The binder covers a target surface made of a short stretch of helix, a loop bearing phenylalanine and proline, and neighboring strands with exposed hydrophobic side chains, bordered by an arginine-containing loop. The target is a Type I restriction enzyme R protein N-terminal domain-containing protein, and the binder is a helical minibinder of 70 residues.

Target sequence: MPYASPTFSSKVAPLMALTGPYTNGAWTSILSTIFPFPSYLVIPRYRIKAGDSSSKADLVVWDVENNVAKLVYEGKKVGKSTSSIDEADEQLIGYIKTLGVDYGVAAVGRTVAVVKKVNDQLVELQWVDGKMVEDAGEHRYDVVEDADKIEALLKAI

Starting binder: NSEELFSFDMHLSWFIGNGGQMDLAKKLYKEPELIQQMYDRYSELYDNIDEMSDDELIKAFSKVVSEVLN

This is the structural model for those sequences.
């Protein structure tokens, strides 16, 4: 079932713009729809380094069968216009390197970037003509209006 | 109900991932019926999962795992 139901669009998405906890709660639901328990674990507040509670990824998707991290998610609350995907990307690259995973999701309110580590940098992915595309530049999506593209990207990783 | 089960699954994922309990994750993947048994036992013992601190969650899930799996 796709994550962007009428209920998601009318009830959940408007709240994502208001607070960070709603953004992370919505993304827990989105990721759990695409990566269902118990085949995957969508782990909130994942401790990147054992014993270090100050370094926590907002969500990690763990592939249980293969016992590897699949992707890392970092959400930022809606704030100043420059408090944006760029800040989430900066935290993501560290988590991606530490976990040894290639993919992440950066989200601020309804704005989403699906990212891949390429040559020690994050590339914001596109879904174009049924394919994942790794062109340079900013490629940001709306969690509702672009739900099909977001879901396609996440299922392809 | 489905909201309570989703909340249970989310908190259980936290327990597994941050508690180094990947052997439990593999067992639940292979024997998914145990998830319902754990949920049923949890529901008999507790009714406030969304209000639990991290320490309370660790104690609650450790007890449920012990009773259902051992």

All structures and binding effects here are computed, and none is measured. Each mutant is built on the working design, the best so far, and compared with it.

## Mutant 1

The binder bearing p.Phe6Ile and p.Ser13Asn is predicted to engage the target far less tightly than the working design does. Binder Phe6 lies across target Thr28, Ser29 and Ser32, while Ser13 grazes target Phe37 and Leu41 through Ile43. The mutant has no reliable placement, so lost aromatic coverage cannot be separated from possible crowding by asparagine.

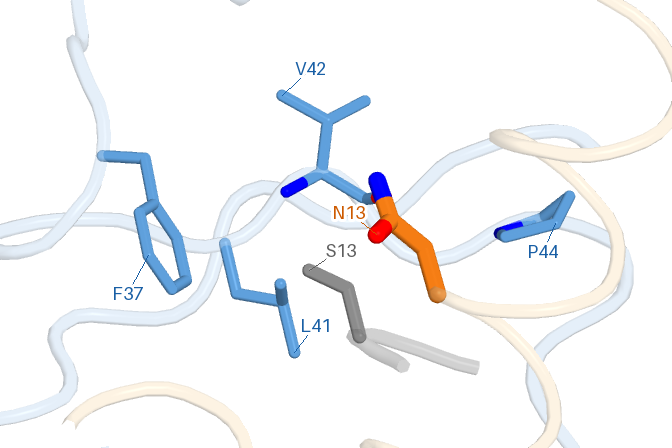
p.Ser13Asn near target Phe37, Leu41, Val42 and Pro44, with the old side chain gray, the new one orange and target residues blue. The close-ups each come from a single predicted structure, whose polar contacts are dashed; the description keeps to bonds found in a majority of the models.

## Mutant 2

Per the model, p.Phe6Leu with p.Ile35Leu probably lowers affinity. Of the target helix residues under Phe6, leucine retains only Ser29. In binder helix 3, Leu35 keeps target Phe37 but loses Pro38. Binder Met10 gains target Pro44, apparently too little compensation. Hydrophobic character alone seems insufficient without a matching shape.

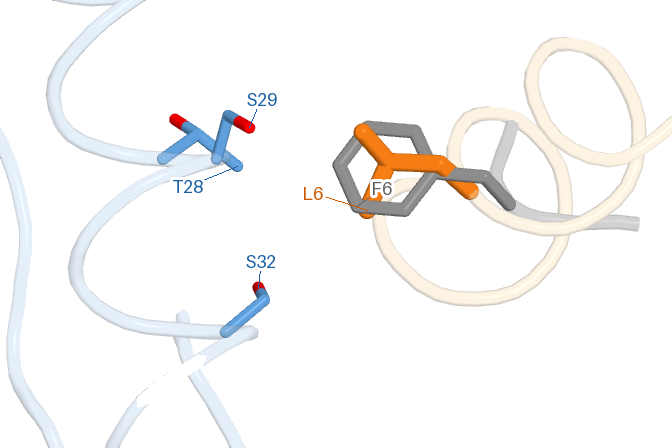
p.Phe6Leu beside target Thr28, Ser29 and Ser32.

## Mutant 3

Predicted affinity annotation (p.Gly17Ile, p.Met22Asn): steep decline from the working design. Binder Gly17 sits just against target Ile43 and Tyr46, and Met22 rests on target Leu41 and Trp62. No dependable complex emerges. Isoleucine may not fit where glycine does, and asparagine is a poor partner for greasy side chains.

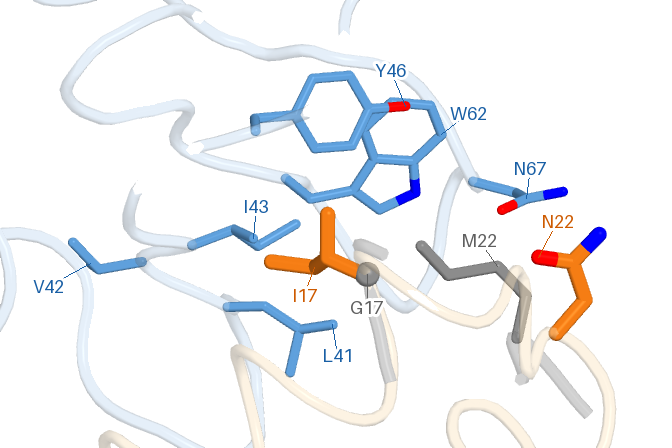
p.Gly17Ile and p.Met22Asn laid onto the earlier pose, near target Leu41, Ile43, Tyr46 and Trp62.

## Mutant 4

In the modelled complex, p.Phe6Thr with p.Ala25Ser is a strongly affinity-reducing change. Binder Thr6 makes no lasting target contact. Ser25 keeps alanine's contact with target Val64 and adds Leu41, but brings a hydroxyl into nonpolar surroundings. Binder Met10 again reaches target Pro44. Uncovering the target helix is a plausible cost.

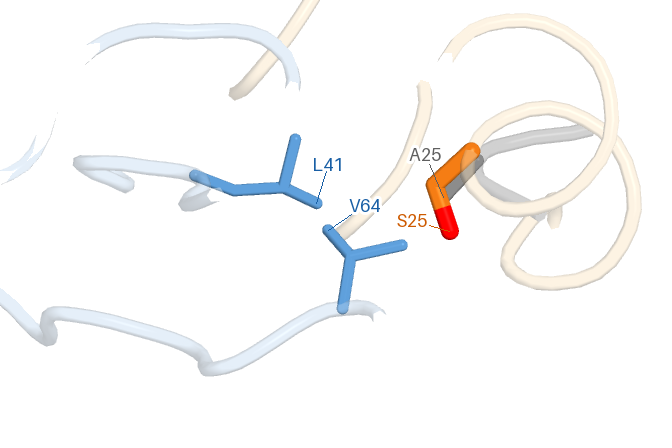
p.Ala25Ser beside target Leu41 and Val64.

## Mutant 5

The binder bearing p.Met10Lys and p.Val65Ile is expected to engage the target more tightly than the working design does. Binder Lys10 leans on target Thr28 as methionine does, which its long aliphatic stem allows. Position 65, in binder helix 4, has no persistent target contact before or after. The contacts do not explain the gain. Both substitutions enter the working design.

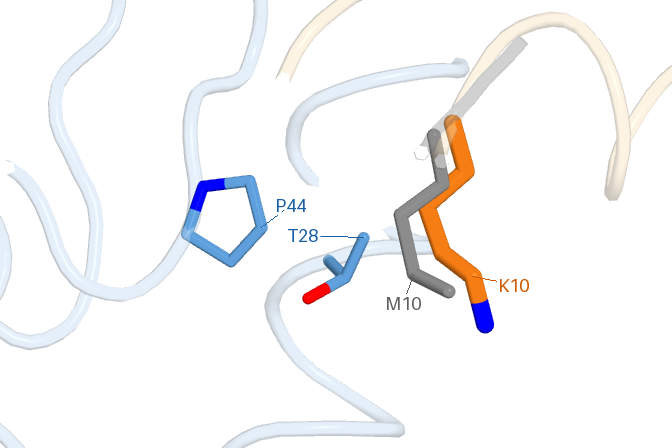
p.Met10Lys near target Thr28 and Pro44.

## Mutant 6

Per the model, p.Lys26Trp with p.Ile35Pro probably lowers affinity sharply. Binder Lys26 lies against target Asn67, and Ile35 against target Phe37 and Pro38. The mutant's position is uncertain. Proline may disrupt binder helix 3, and tryptophan may be too bulky for the lysine's place.

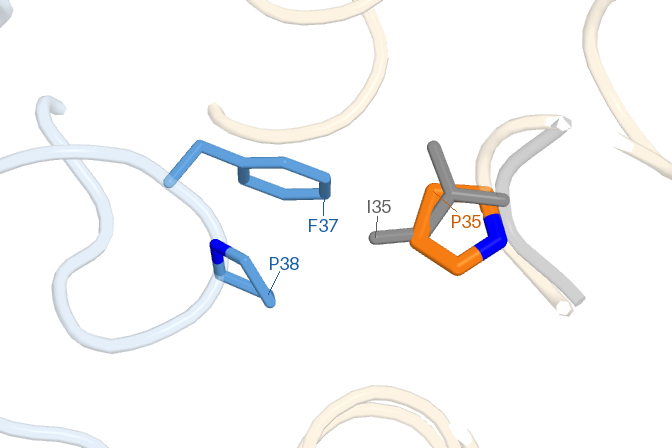
p.Ile35Pro laid onto the earlier pose, beside target Phe37 and Pro38.

## Mutant 7

Predicted affinity annotation (p.Ile16Val, p.Tyr29Glu): large decline. Binder Ile16 contacts target Leu41. Binder Tyr29 covers target Ser39, Val64 and Glu65, and hydrogen-bonds to that glutamate. The mutant cannot be placed with confidence. Valine shortens a hydrophobic contact, and the new carboxylate could repel target Glu65.

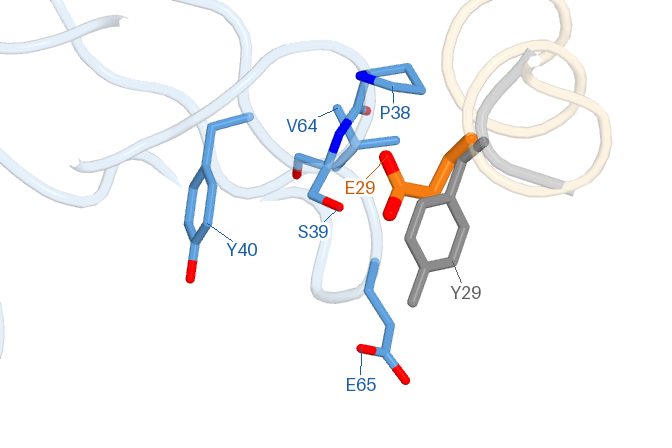
p.Tyr29Glu laid onto the earlier pose, near target Pro38, Ser39, Val64 and Glu65.

## Mutant 8

In the computed complex, p.Leu12Val with p.Lys26Met greatly reduces affinity. The original binder residues meet target Phe37 and Asn67, respectively, and the mutant yields no trustworthy arrangement. Valine has less reach and suits a helix less well than leucine, while methionine lacks lysine's charge. Either could matter.

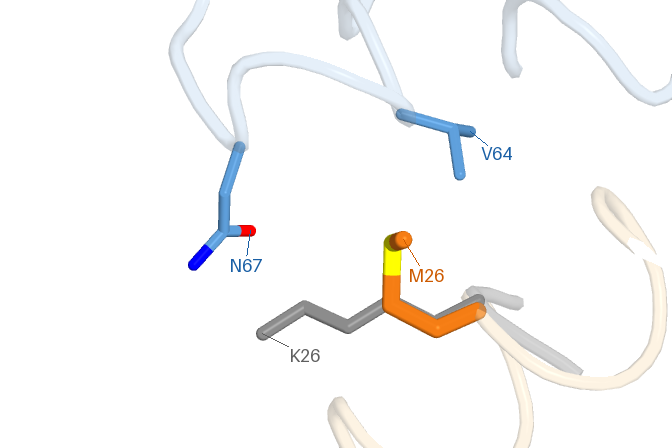
p.Lys26Met laid onto the earlier pose, near target Val64 and Asn67.

## Mutant 9

The binder bearing p.Tyr29Asp and p.Asp54Ile is predicted to hold the target much less tightly. It also docks differently. Binder Asp29 leaves the tyrosine's site and forms salt bridges with target Arg47 and Lys56. Binder position 54 gives up its salt bridge to target Arg45 and meets Phe37. New charge pairs in a different pose need not signal better binding.

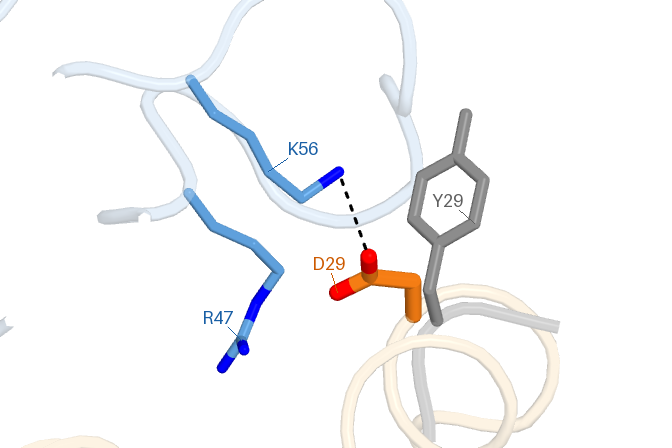
p.Tyr29Asp near target Arg47 and Lys56, with the old binder laid onto the new pose.

## Mutant 10

Per the model, p.Trp14Val with p.Met22His probably causes a large loss of affinity. Binder Trp14 rests on target Pro44 and Arg45, whereas valine merely brushes target Thr28. His22 keeps target Trp62 but loses Leu41. Binder Asn18 also loses its hydrogen bonds to the backbone of target Pro44, Arg45 and Arg47. New contacts from binder Lys10 to target Ser29, and from Ser13 and Ile16 to target Phe37, apparently cannot compensate.

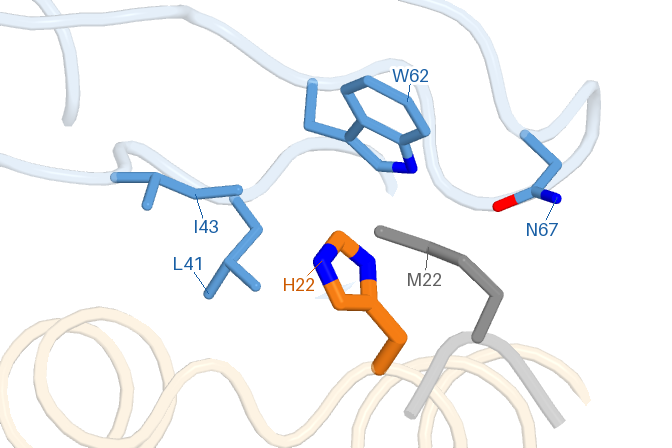
p.Met22His near target Leu41, Ile43, Trp62 and Asn67.

## Mutant 11

Predicted affinity annotation (p.Lys26Arg, p.Leu28Ile): marked decline. Binder Arg26 preserves the charge but only skims target Val64 and Asn67. Binder Ile28 settles on target Pro38, where leucine lightly touches Phe37 and Pro38. These small shifts do not readily explain so large a drop.

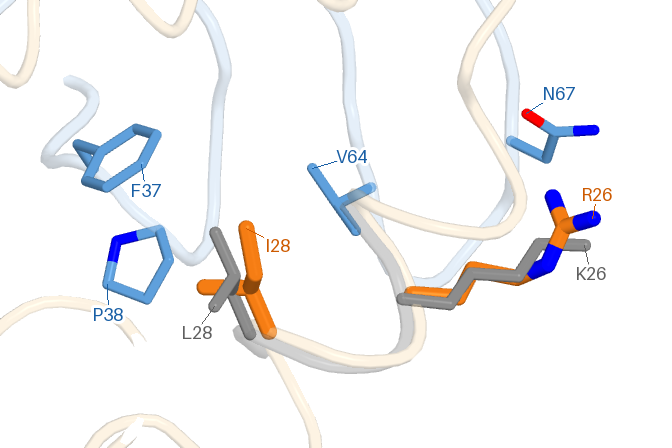
p.Lys26Arg and p.Leu28Ile near target Phe37, Pro38, Val64 and Asn67.

## Mutant 12

In the modelled complex, p.Asn18His with p.Asp54Glu is strongly affinity-reducing. Binder His18 only grazes target Pro44, without asparagine's backbone hydrogen bonds, and Glu54 loses the salt bridge to target Arg45. Binder helix 1 also rearranges its contacts: Asp9 leaves target Phe37, Trp14 leaves Pro44, Lys10 moves from Thr28 to Ser29, and Phe6 gains Met1. Precise geometry seems to matter around the target's arginine loop.

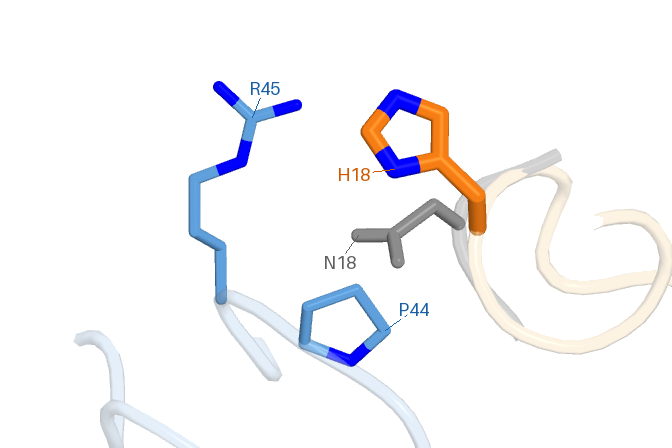
p.Asn18His near target Pro44 and Arg45, with the old binder laid onto the new pose.

## Mutant 13

The binder bearing p.Asn18Glu and p.Tyr29Ala is expected to engage the target far more weakly. No convincing binding mode appears. Unlike binder Asn18, a charged glutamate cannot donate side-chain hydrogen bonds to the target backbone. Alanine would leave much of the surface around target Val64 uncovered.

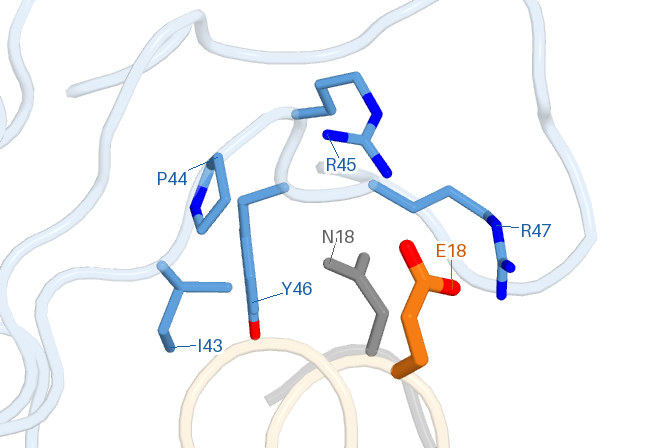
p.Asn18Glu laid onto the earlier pose, beside target Ile43 through Arg47.

## Mutant 14

Per the model, p.Trp14Phe with p.Tyr29Asn probably lowers affinity substantially. Binder Phe14 still meets target Pro44 and Arg45, though with a smaller ring. Asn29 hydrogen-bonds to target Ser39 and touches Val64, but loses Glu65. Reduced nonpolar coverage at either site may outweigh the new bond.

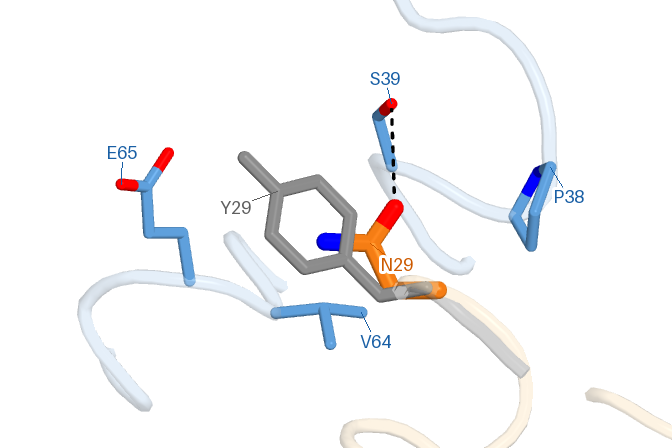
p.Tyr29Asn near target Pro38, Ser39, Val64 and Glu65.

## Mutant 15

Predicted affinity annotation (p.Trp14Leu, p.Met22Asp): steep decline. The mutant's docking is unresolved. Leucine lacks the broad ring that binder Trp14 presents to target Pro44 and Arg45, and aspartate would put a charge against target Leu41 and Trp62, where it is costly to strip of water.

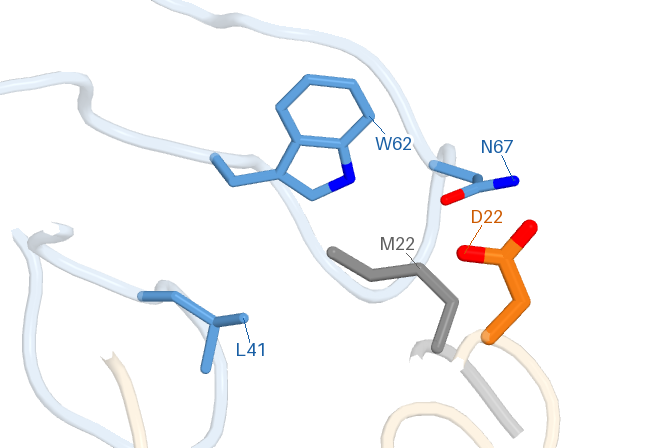
p.Met22Asp laid onto the earlier pose, near target Leu41, Trp62 and Asn67.

## Mutant 16

In the computed complex, p.Asp9Gln with p.Tyr29Leu is an affinity-enhancing change. Binder Gln9 keeps the contact with target Phe37 while removing a charge beside its ring. Leu29 forfeits the hydrogen bond to target Glu65, yet still contacts Ser39, Val64 and Glu65 and adds Pro38. Nonpolar fit may matter more here than that bond, although neither substitution is tested alone. Both join the working design.

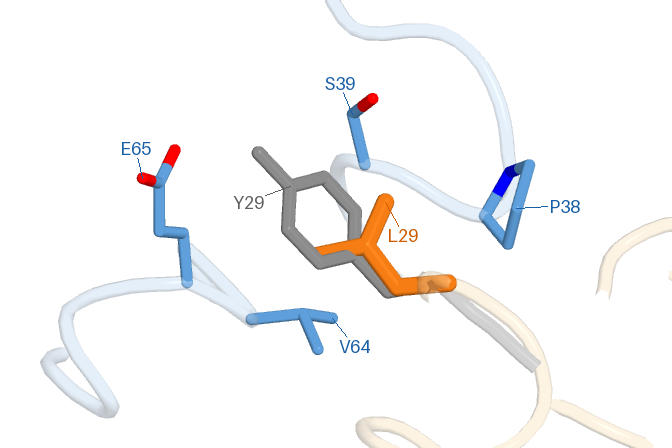
p.Tyr29Leu among target Pro38, Ser39, Val64 and Glu65.

## Mutant 17

The binder bearing p.Lys10Arg and p.Ile16Thr is predicted to engage the target far less tightly. Binder Lys10 contacts target Thr28 and Ile16 contacts target Leu41, but the mutant has no credible placement. Threonine offers less hydrophobic surface, and arginine's larger tip may fit poorly.

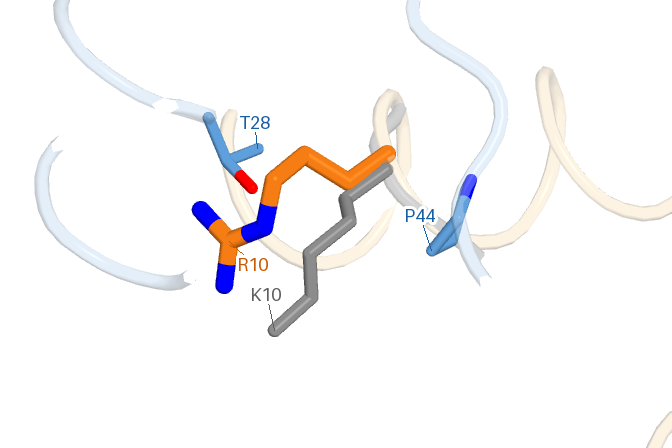
p.Lys10Arg laid onto the earlier pose, near target Thr28 and Pro44.

## The final design

Mutant 16 is the best overall. It carries p.Asp9Gln, p.Met10Lys, p.Tyr29Leu and p.Val65Ile, and is predicted to bind far better than the starting binder, with a confidently modelled interface.

Final binder: NSEELFSFQKHLSWFIGNGGQMDLAKKLLKEPELIQQMYDRYSELYDNIDEMSDDELIKAFSKVISEVLN

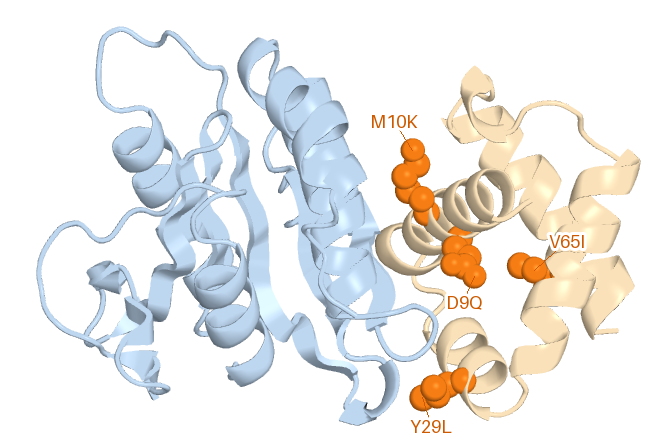
The final complex, with the target pale blue, the binder pale orange and side chains that differ from the start as orange spheres.

## What the target wants

Every substitution is tested in a pair, so individual preferences remain inferences. The predictions favor broad aromatics at binder Phe6, over the target helix, and Trp14, over target Pro44 and Arg45. They favor hydrophobic side chains at binder Leu12 and Ile35 against target Phe37, Ile16 and Met22 against target Leu41, and Ala25 and Leu29 against target Val64. Binder positions 13 and 17 appear best kept small.

Among polar residues, the predictions favor binder Asn18 bonding to the backbone of the target's arginine loop and Asp54 pairing with target Arg45. Binder Gln9, Lys10 and Lys26 appear to suit target Phe37, Thr28 and Asn67, respectively.

They disfavor shrinking the aromatics, polar replacements at binder positions 16 and 22, acidic or small residues at 29, and proline in helix 3. Even substitutions that preserve charge, such as lysine to arginine or aspartate to glutamate, occur in mutants with much weaker predicted binding.